# Substitutions in a minibinder against an Arsenicibacter rosenii nucleotidyl transferase domain protein

Target, a polymerase nucleotidyl transferase domain-containing protein (possibly one domain of it): MPYGAVVLPPETVSEVFVWNEQRQRLWDSYLCFKRKLRDLLLVDCRYWIDGSFSTKKDNPGDIDIVVLIPYEEFTKNIDQLKLLRRSVADVDCYFVETFPPEHPRYNIAKADELTWYYFFRTDRRKRLKGFIEINW

Starting minibinder, 87 residues: NKKEEELSKEELKIIKEAEKRIKKKLKKMKKMDLESAEAKAFEIFKDLRDYQLASENFKNPELKEKFAKLLIKKYKEIEKILEEKLQ

The site comprised a helical stretch of the target, from Asn107 to Arg121, and nearby loop residues including Thr122, Lys126 and Leu128. The binder faced it with its second and third helices. All structures and binding effects described here were computed, and none was measured. Each round altered the template, meaning the leading design at that point, and was compared with it. Substitutions always refer to the binder.

## Round 1: Arg49 to Asn

Replacing Arg49 with Asn gave a poorer predicted binder. The arginine, on helix 2, had rested against target Thr115, and the variant could not be placed reliably on the target. Asparagine may have been too short to cover the threonine.

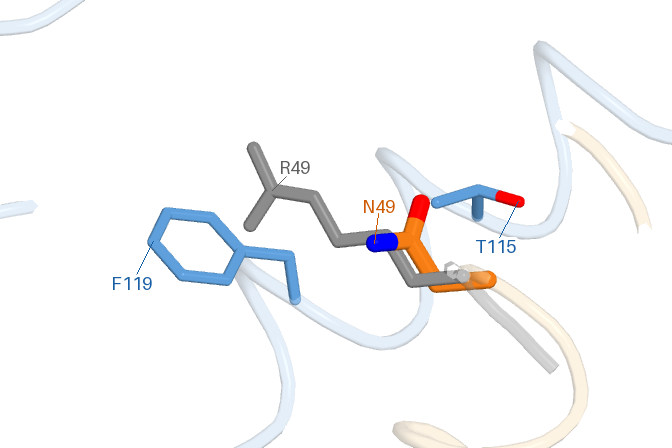
Arg49 to Asn near target Thr115 and Phe119, with the old side chain in gray, the new in orange and target residues in blue. Only one of the repeated predictions is pictured each time, with dashes for its possible hydrogen bonds; the text counts only contacts that most of the models share.

## Round 2: Glu19 to Asp

Glu19 to Asp left predicted binding essentially unchanged. Neither acid made lasting contact with the target from this helix 1 position, and the template was kept.

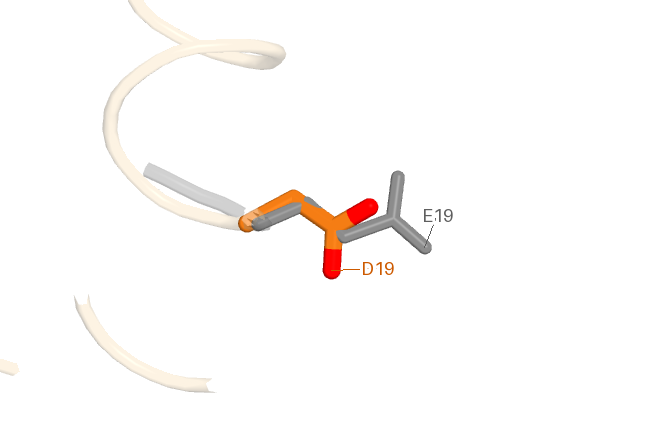
Glu19 to Asp, with no target residue near enough to be drawn.

## Round 3: Glu38 to Trp and Glu79 to Asp

Together, Glu38 to Trp and Glu79 to Asp produced a predicted loss. On helix 2, Glu38 had only grazed target Tyr3 and the Lys126–Leu128 loop. On helix 3, Glu79 had hydrogen-bonded to target Tyr118 and formed a salt bridge with Arg121. The variant's binding mode was uncertain, and either the bulky indole or the shorter acid could have been responsible.

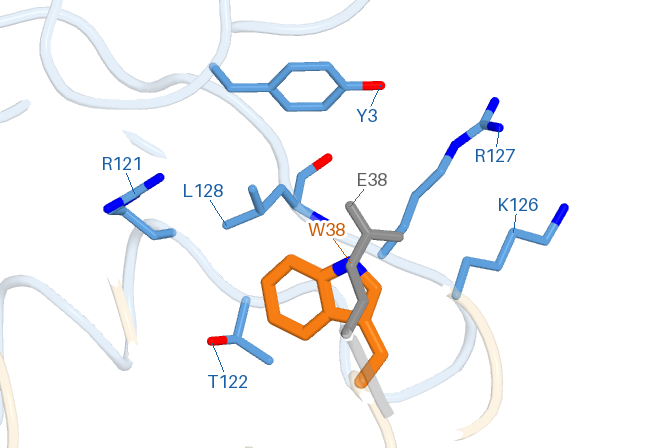
Glu38 to Trp near target Tyr3, Lys126, Arg127 and Leu128.

## Round 4: Glu38 to Phe and Phe45 to Met

Combining Glu38 to Phe with Phe45 to Met made a much poorer predicted binder. Phe45, on helix 2, had lain against target Tyr118, and no dependable complex emerged for the variant. Losing that aromatic pairing and crowding the target loop at binder position 38 were both plausible causes.

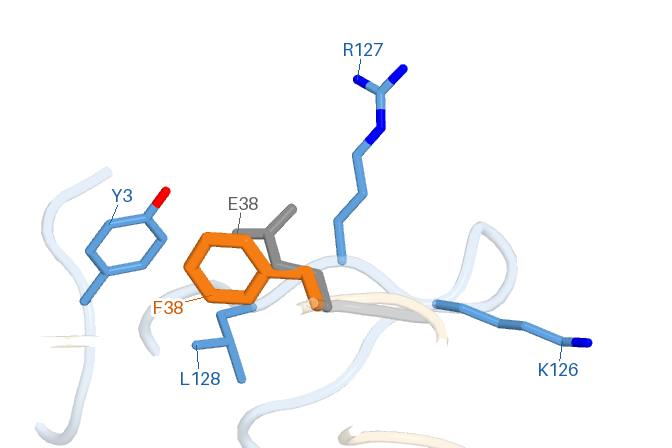
Glu38 to Phe, with the variant overlaid on the earlier design's pose, near target Tyr3, Lys126, Arg127 and Leu128.

## Round 5: Tyr75 to Lys

A large predicted loss followed the change of Tyr75 to Lys. This helix 3 tyrosine had contacted target Leu114 and Tyr118 and hydrogen-bonded to Thr115. The variant had no well-defined placement, probably because a flexible, charged chain was a poor substitute for a ring on this largely nonpolar patch.

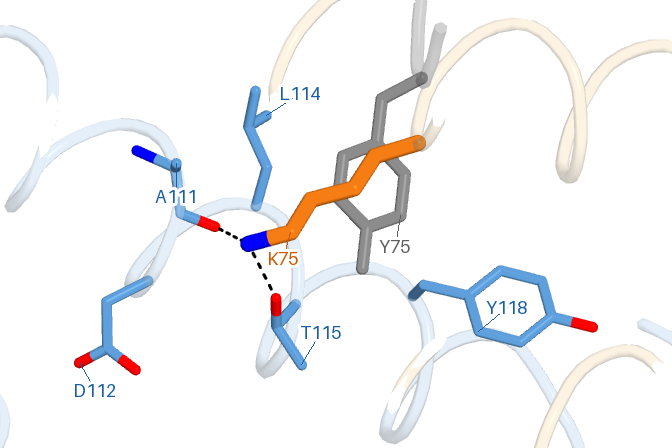
Tyr75 to Lys near target Leu114, Thr115 and Tyr118.

## Round 6: Lys64 to Tyr

With Lys64 changed to Tyr, the design was a poorer predicted binder. The helix 3 lysine had leaned on target Ile108, whereas the variant's position on the target was unresolved. A broad, rigid ring may have fitted less readily there.

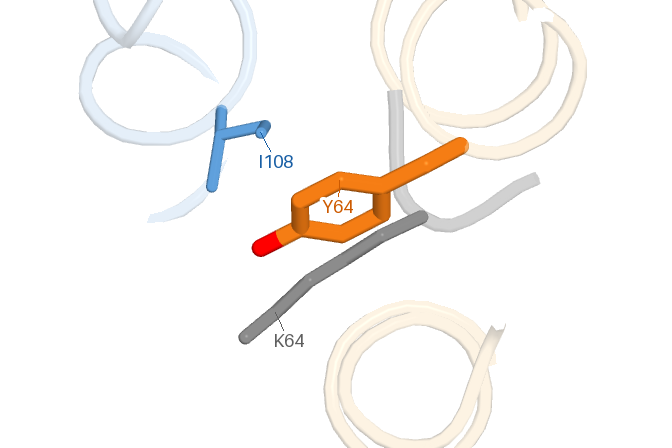
Lys64 to Tyr beside target Ile108.

## Round 7: Gln52 to Phe and Lys76 to Gln

Gln52 to Phe with Lys76 to Gln yielded a better predicted binder, which became the template. On helix 2, Phe52 kept the glutamine's contacts with target Ala111 and Asp112 and also reached Ile108. Position 76, on helix 3, stayed clear of the target with either residue.

Elsewhere, binder Phe42 gained side-chain contact and a backbone hydrogen bond with target Tyr118, binder Leu71 met target Leu114, and binder Glu56 no longer sat near the like-charged target Asp112. Binder Ile72 lost touch with target Ala111, and binder Tyr75 lost its hydrogen bond to target Thr115. Better nonpolar coverage by Phe52 was a plausible explanation, but neither substitution was tested alone.

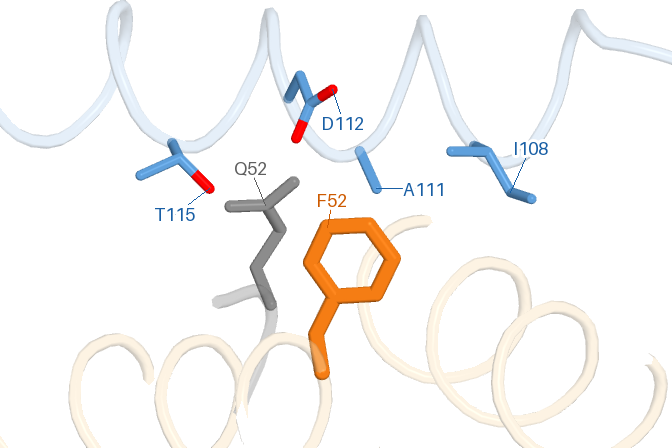
Gln52 to Phe near target Ile108, Ala111, Asp112 and Thr115.

## Round 8: Ile72 to Ser

Ile72 to Ser caused a large predicted loss. From helix 3, the isoleucine had nestled among target Asn107, Lys110 and Leu114. The variant could not be docked with confidence, suggesting that small, polar serine left this space unfilled.

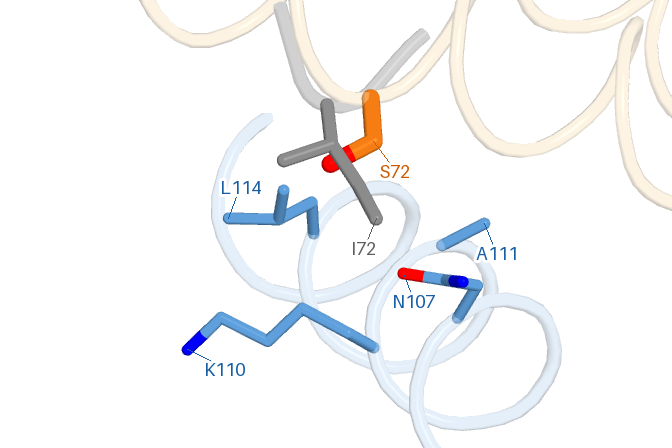
Ile72 to Ser, with the variant overlaid on the earlier design's pose, near target Asn107, Lys110, Ala111 and Leu114.

## Round 9: Ala41 to Arg and Ile72 to Val

The variant carrying Ala41 to Arg and Ile72 to Val was a much poorer predicted binder. Ala41, on helix 2, had made a backbone hydrogen bond with target Tyr118, and the new complex was poorly determined. Arginine may have crowded that close approach, or valine may have covered target Leu114 and its neighbors less fully.

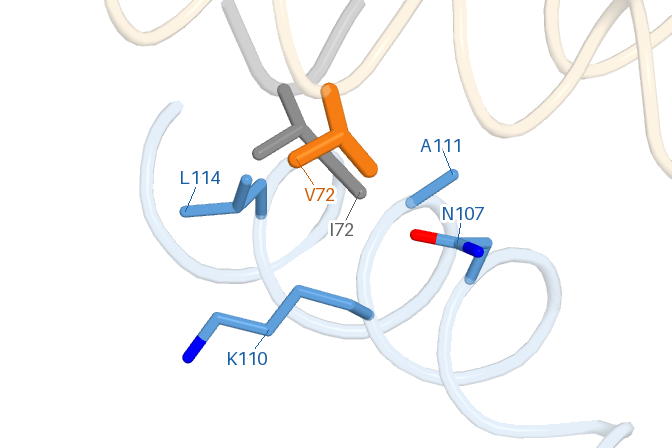
Ile72 to Val near target Asn107, Lys110, Ala111 and Leu114.

## Round 10: Leu71 to Tyr

Exchanging Leu71 for Tyr brought a large predicted loss. The helix 3 leucine had touched target Ala111 and Leu114, and no reliable arrangement was found with tyrosine. The ring was perhaps too large for the space.

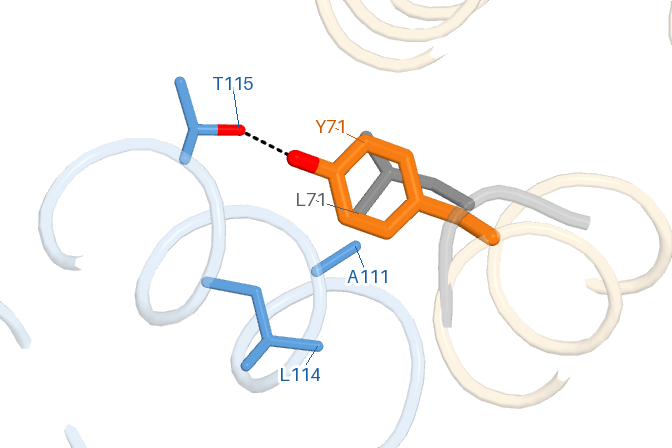
Leu71 to Tyr near target Ala111, Leu114 and Thr115.

## Round 11: Leu71 to Asp

Leu71 to Asp also gave a much poorer predicted binder. Its placement was again uncertain, and a carboxylate would be costly to bury against target Ala111 and Leu114. Both results suggested a preference for a medium-sized nonpolar side chain.

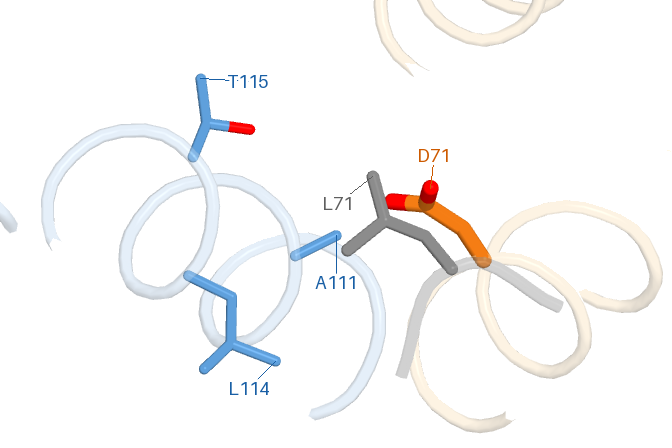
Leu71 to Asp, with the variant overlaid on the earlier design's pose, near target Ala111, Leu114 and Thr115.

## Round 12: Ala39 to Val and Lys64 to Pro

Ala39 to Val with Lys64 to Pro made little difference to predicted binding, so the template stood. On helix 2, Val39 brushed target Arg125 as well as Lys126, which alanine had already skimmed. Pro64 made only marginal contact with target Ile108, and binder Phe42 lost its backbone hydrogen bond to target Tyr118. Lysine thus seemed dispensable at position 64, at least in this pairing.

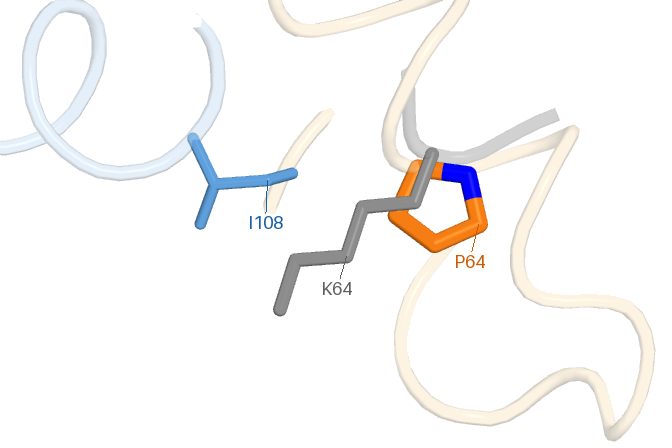
Lys64 to Pro beside target Ile108.

## Round 13: Glu35 to Trp

Predicted binding was about the same after Glu35 to Trp. The glutamate, on helix 2, had made no persistent target contact, while tryptophan lay against target Arg127. This peripheral contact apparently added little, and the substitution was not retained.

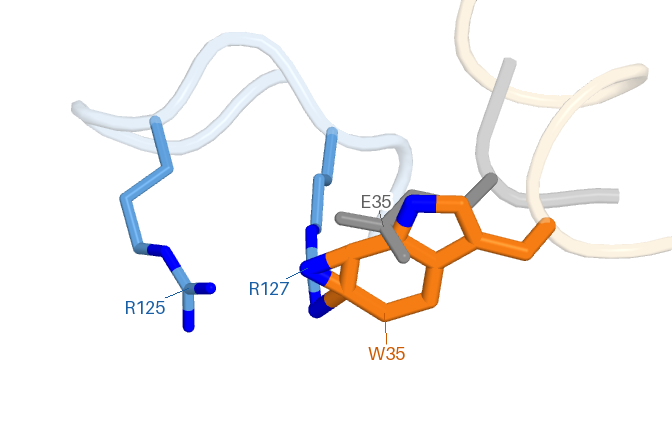
Glu35 to Trp near target Arg125 and Arg127.

## Round 14: Glu38 to Ile and Lys69 to Ser

Pairing Glu38 to Ile with Lys69 to Ser led to a large predicted loss. Ile38 kept the contact that glutamate made with target Leu128 in this template and added Tyr3. On helix 3, Ser69 hydrogen-bonded to target Asn107, against which lysine had rested. These contacts did not explain the loss.

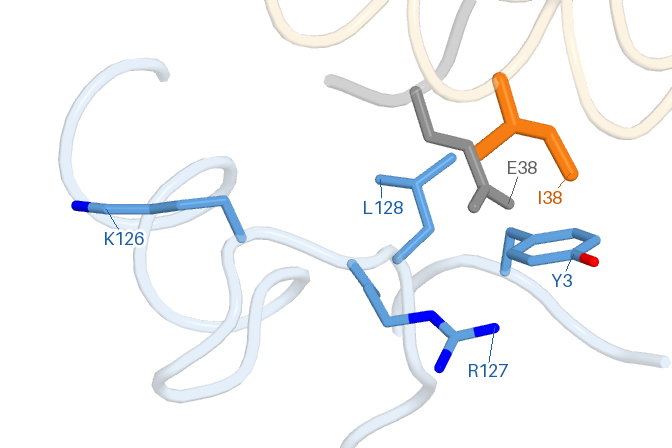
Glu38 to Ile near target Tyr3, Lys126, Arg127 and Leu128.

## Round 15: Glu65 to Arg and Glu79 to Gln

A much poorer predicted binder resulted from Glu65 to Arg with Glu79 to Gln. Glu65, on helix 3, had hydrogen-bonded to target Asn107, and Glu79 had paired with target Arg121. The variant lacked a trustworthy binding mode. Glutamine could not form the salt bridge, and arginine may have suited Asn107 poorly, but their effects were not separated.

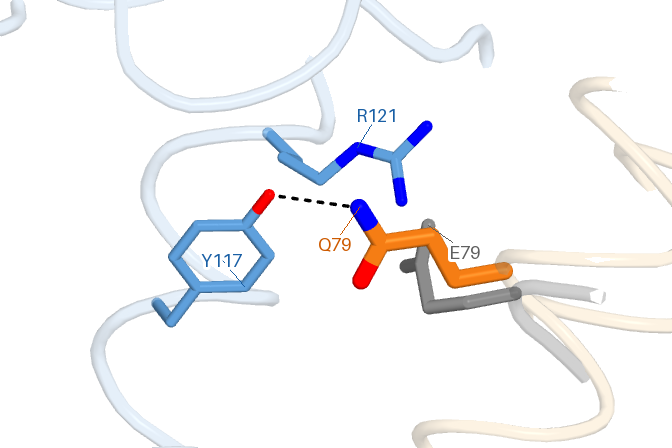
Glu79 to Gln near target Tyr117 and Arg121.

## Round 16: Phe42 to Val

Phe42 to Val gave a predicted gain and was carried into the template. This helix 2 position kept its contacts with target Thr122 and Lys126, gave up both interactions with Tyr118, and reached Leu128. Binder Glu38 also met target Tyr3. The compact side chain may have let the helix settle better against the loop.

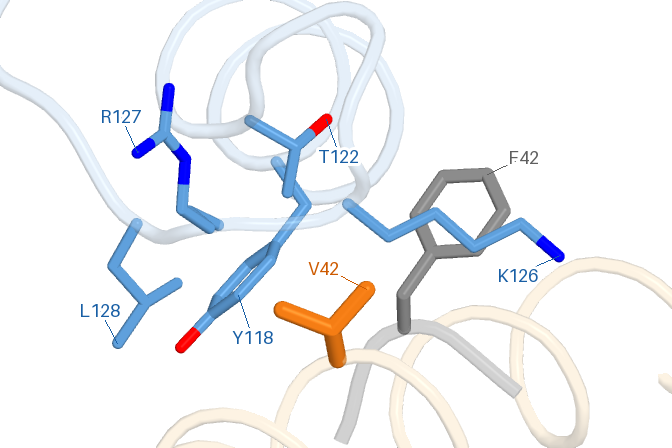
Phe42 to Val near target Tyr118, Thr122, Lys126 and Leu128.

## Round 17: Val42 to Trp

Enlarging Val42 to Trp made a poorer predicted binder. Tryptophan touched target Tyr118, Thr122 and Lys126 but not Leu128, while binder Phe45 gained contact with target Leu114 and Thr115. Like phenylalanine, it engaged Tyr118 in place of Leu128, supporting the inference that a small side chain suited this loop better.

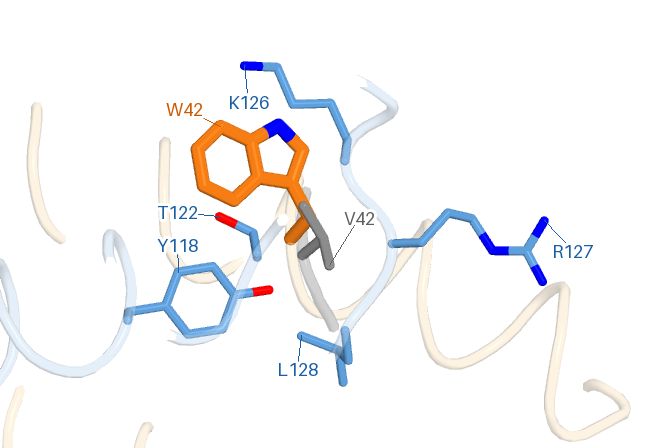
Val42 to Trp near target Tyr118, Thr122, Lys126 and Leu128.

## Round 18: Glu65 to Asn

With Glu65 changed to Asn, the design was a better predicted binder and became the template. The shorter, neutral side chain preserved the hydrogen bond to target Asn107. Binder Val42, Phe45 and Ile72 gained contact with target Arg127, Leu128 and Ala111, respectively. Binder Phe52 lost target Ile108, and binder Leu71 lost target Ala111 and Leu114. Holding the bond with a shorter reach may have allowed a favorable shift of the helices.

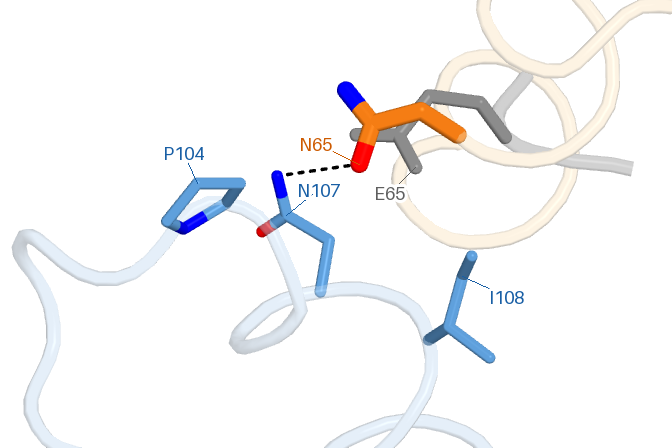
Glu65 to Asn near target Pro104, Asn107 and Ile108.

## Round 19: Ala68 to Met

Ala68 to Met resulted in a large predicted loss. The helix 3 alanine had sat against target Asn107 and Ile108. Methionine touched Ile108 and Ala111 instead, and binder Lys64 lost contact with target Ile108. The longer side chain probably disturbed a close fit between the helices.

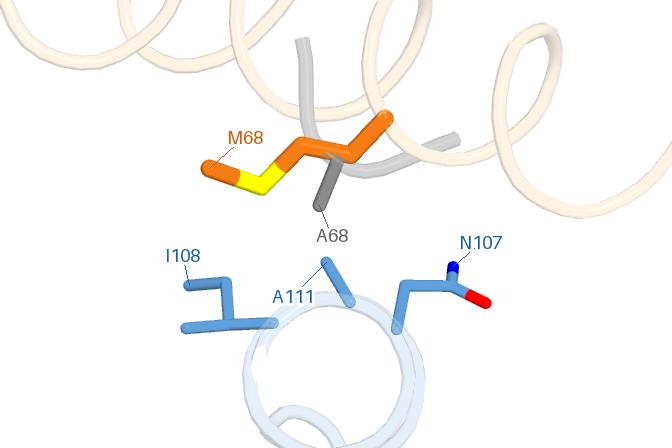
Ala68 to Met near target Asn107, Ile108 and Ala111.

## Final design

The best design was the round 18 template, which carried Phe42 to Val, Gln52 to Phe, Glu65 to Asn and Lys76 to Gln. It was a much better predicted binder than the starting design, with a confidently modelled interface.

Final sequence: NKKEEELSKEELKIIKEAEKRIKKKLKKMKKMDLESAEAKAVEIFKDLRDYFLASENFKNPELKNKFAKLLIKKYQEIEKILEEKLQ

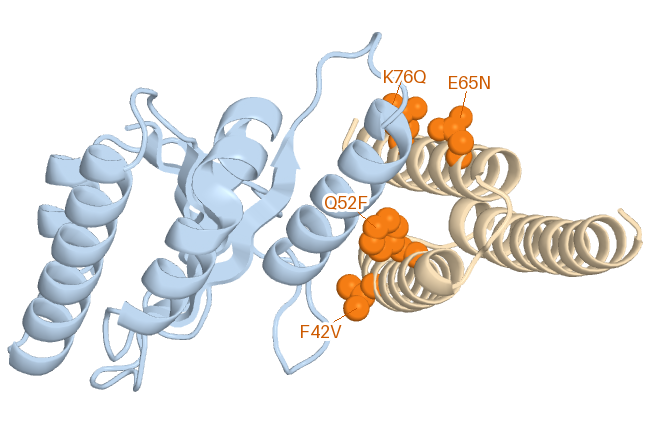
The final complex, with the target in pale blue, the binder in pale orange and side chains that differ from the start as orange spheres.

## What the predictions favored

Along the target helix, the predictions favored a close, largely nonpolar fit from binder helix 3: a small Ala68 against target Asn107 and Ile108, a branched Ile72 reaching target Leu114, and an aromatic Tyr75 over target Leu114 and Tyr118. Leucine was preferred at binder position 71, although its direct contacts were absent from the final model. A short, neutral hydrogen-bonding residue at position 65 suited target Asn107.

On helix 2, the predictions favored a compact Val42 against the target's Thr122–Leu128 loop and a long Arg49 over target Thr115. Paired substitutions gave weaker support for aromatic rings at binder positions 45 and 52, facing target Tyr118 and Ala111 respectively, for Glu79 opposite target Arg121, and for retaining Glu38.

The changes to avoid were added bulk at binder positions 42, 64, 68 and 71, charge at 71 or 75, and short polar residues at 49 or 72. Extra contacts at the rim did not by themselves bring a predicted gain.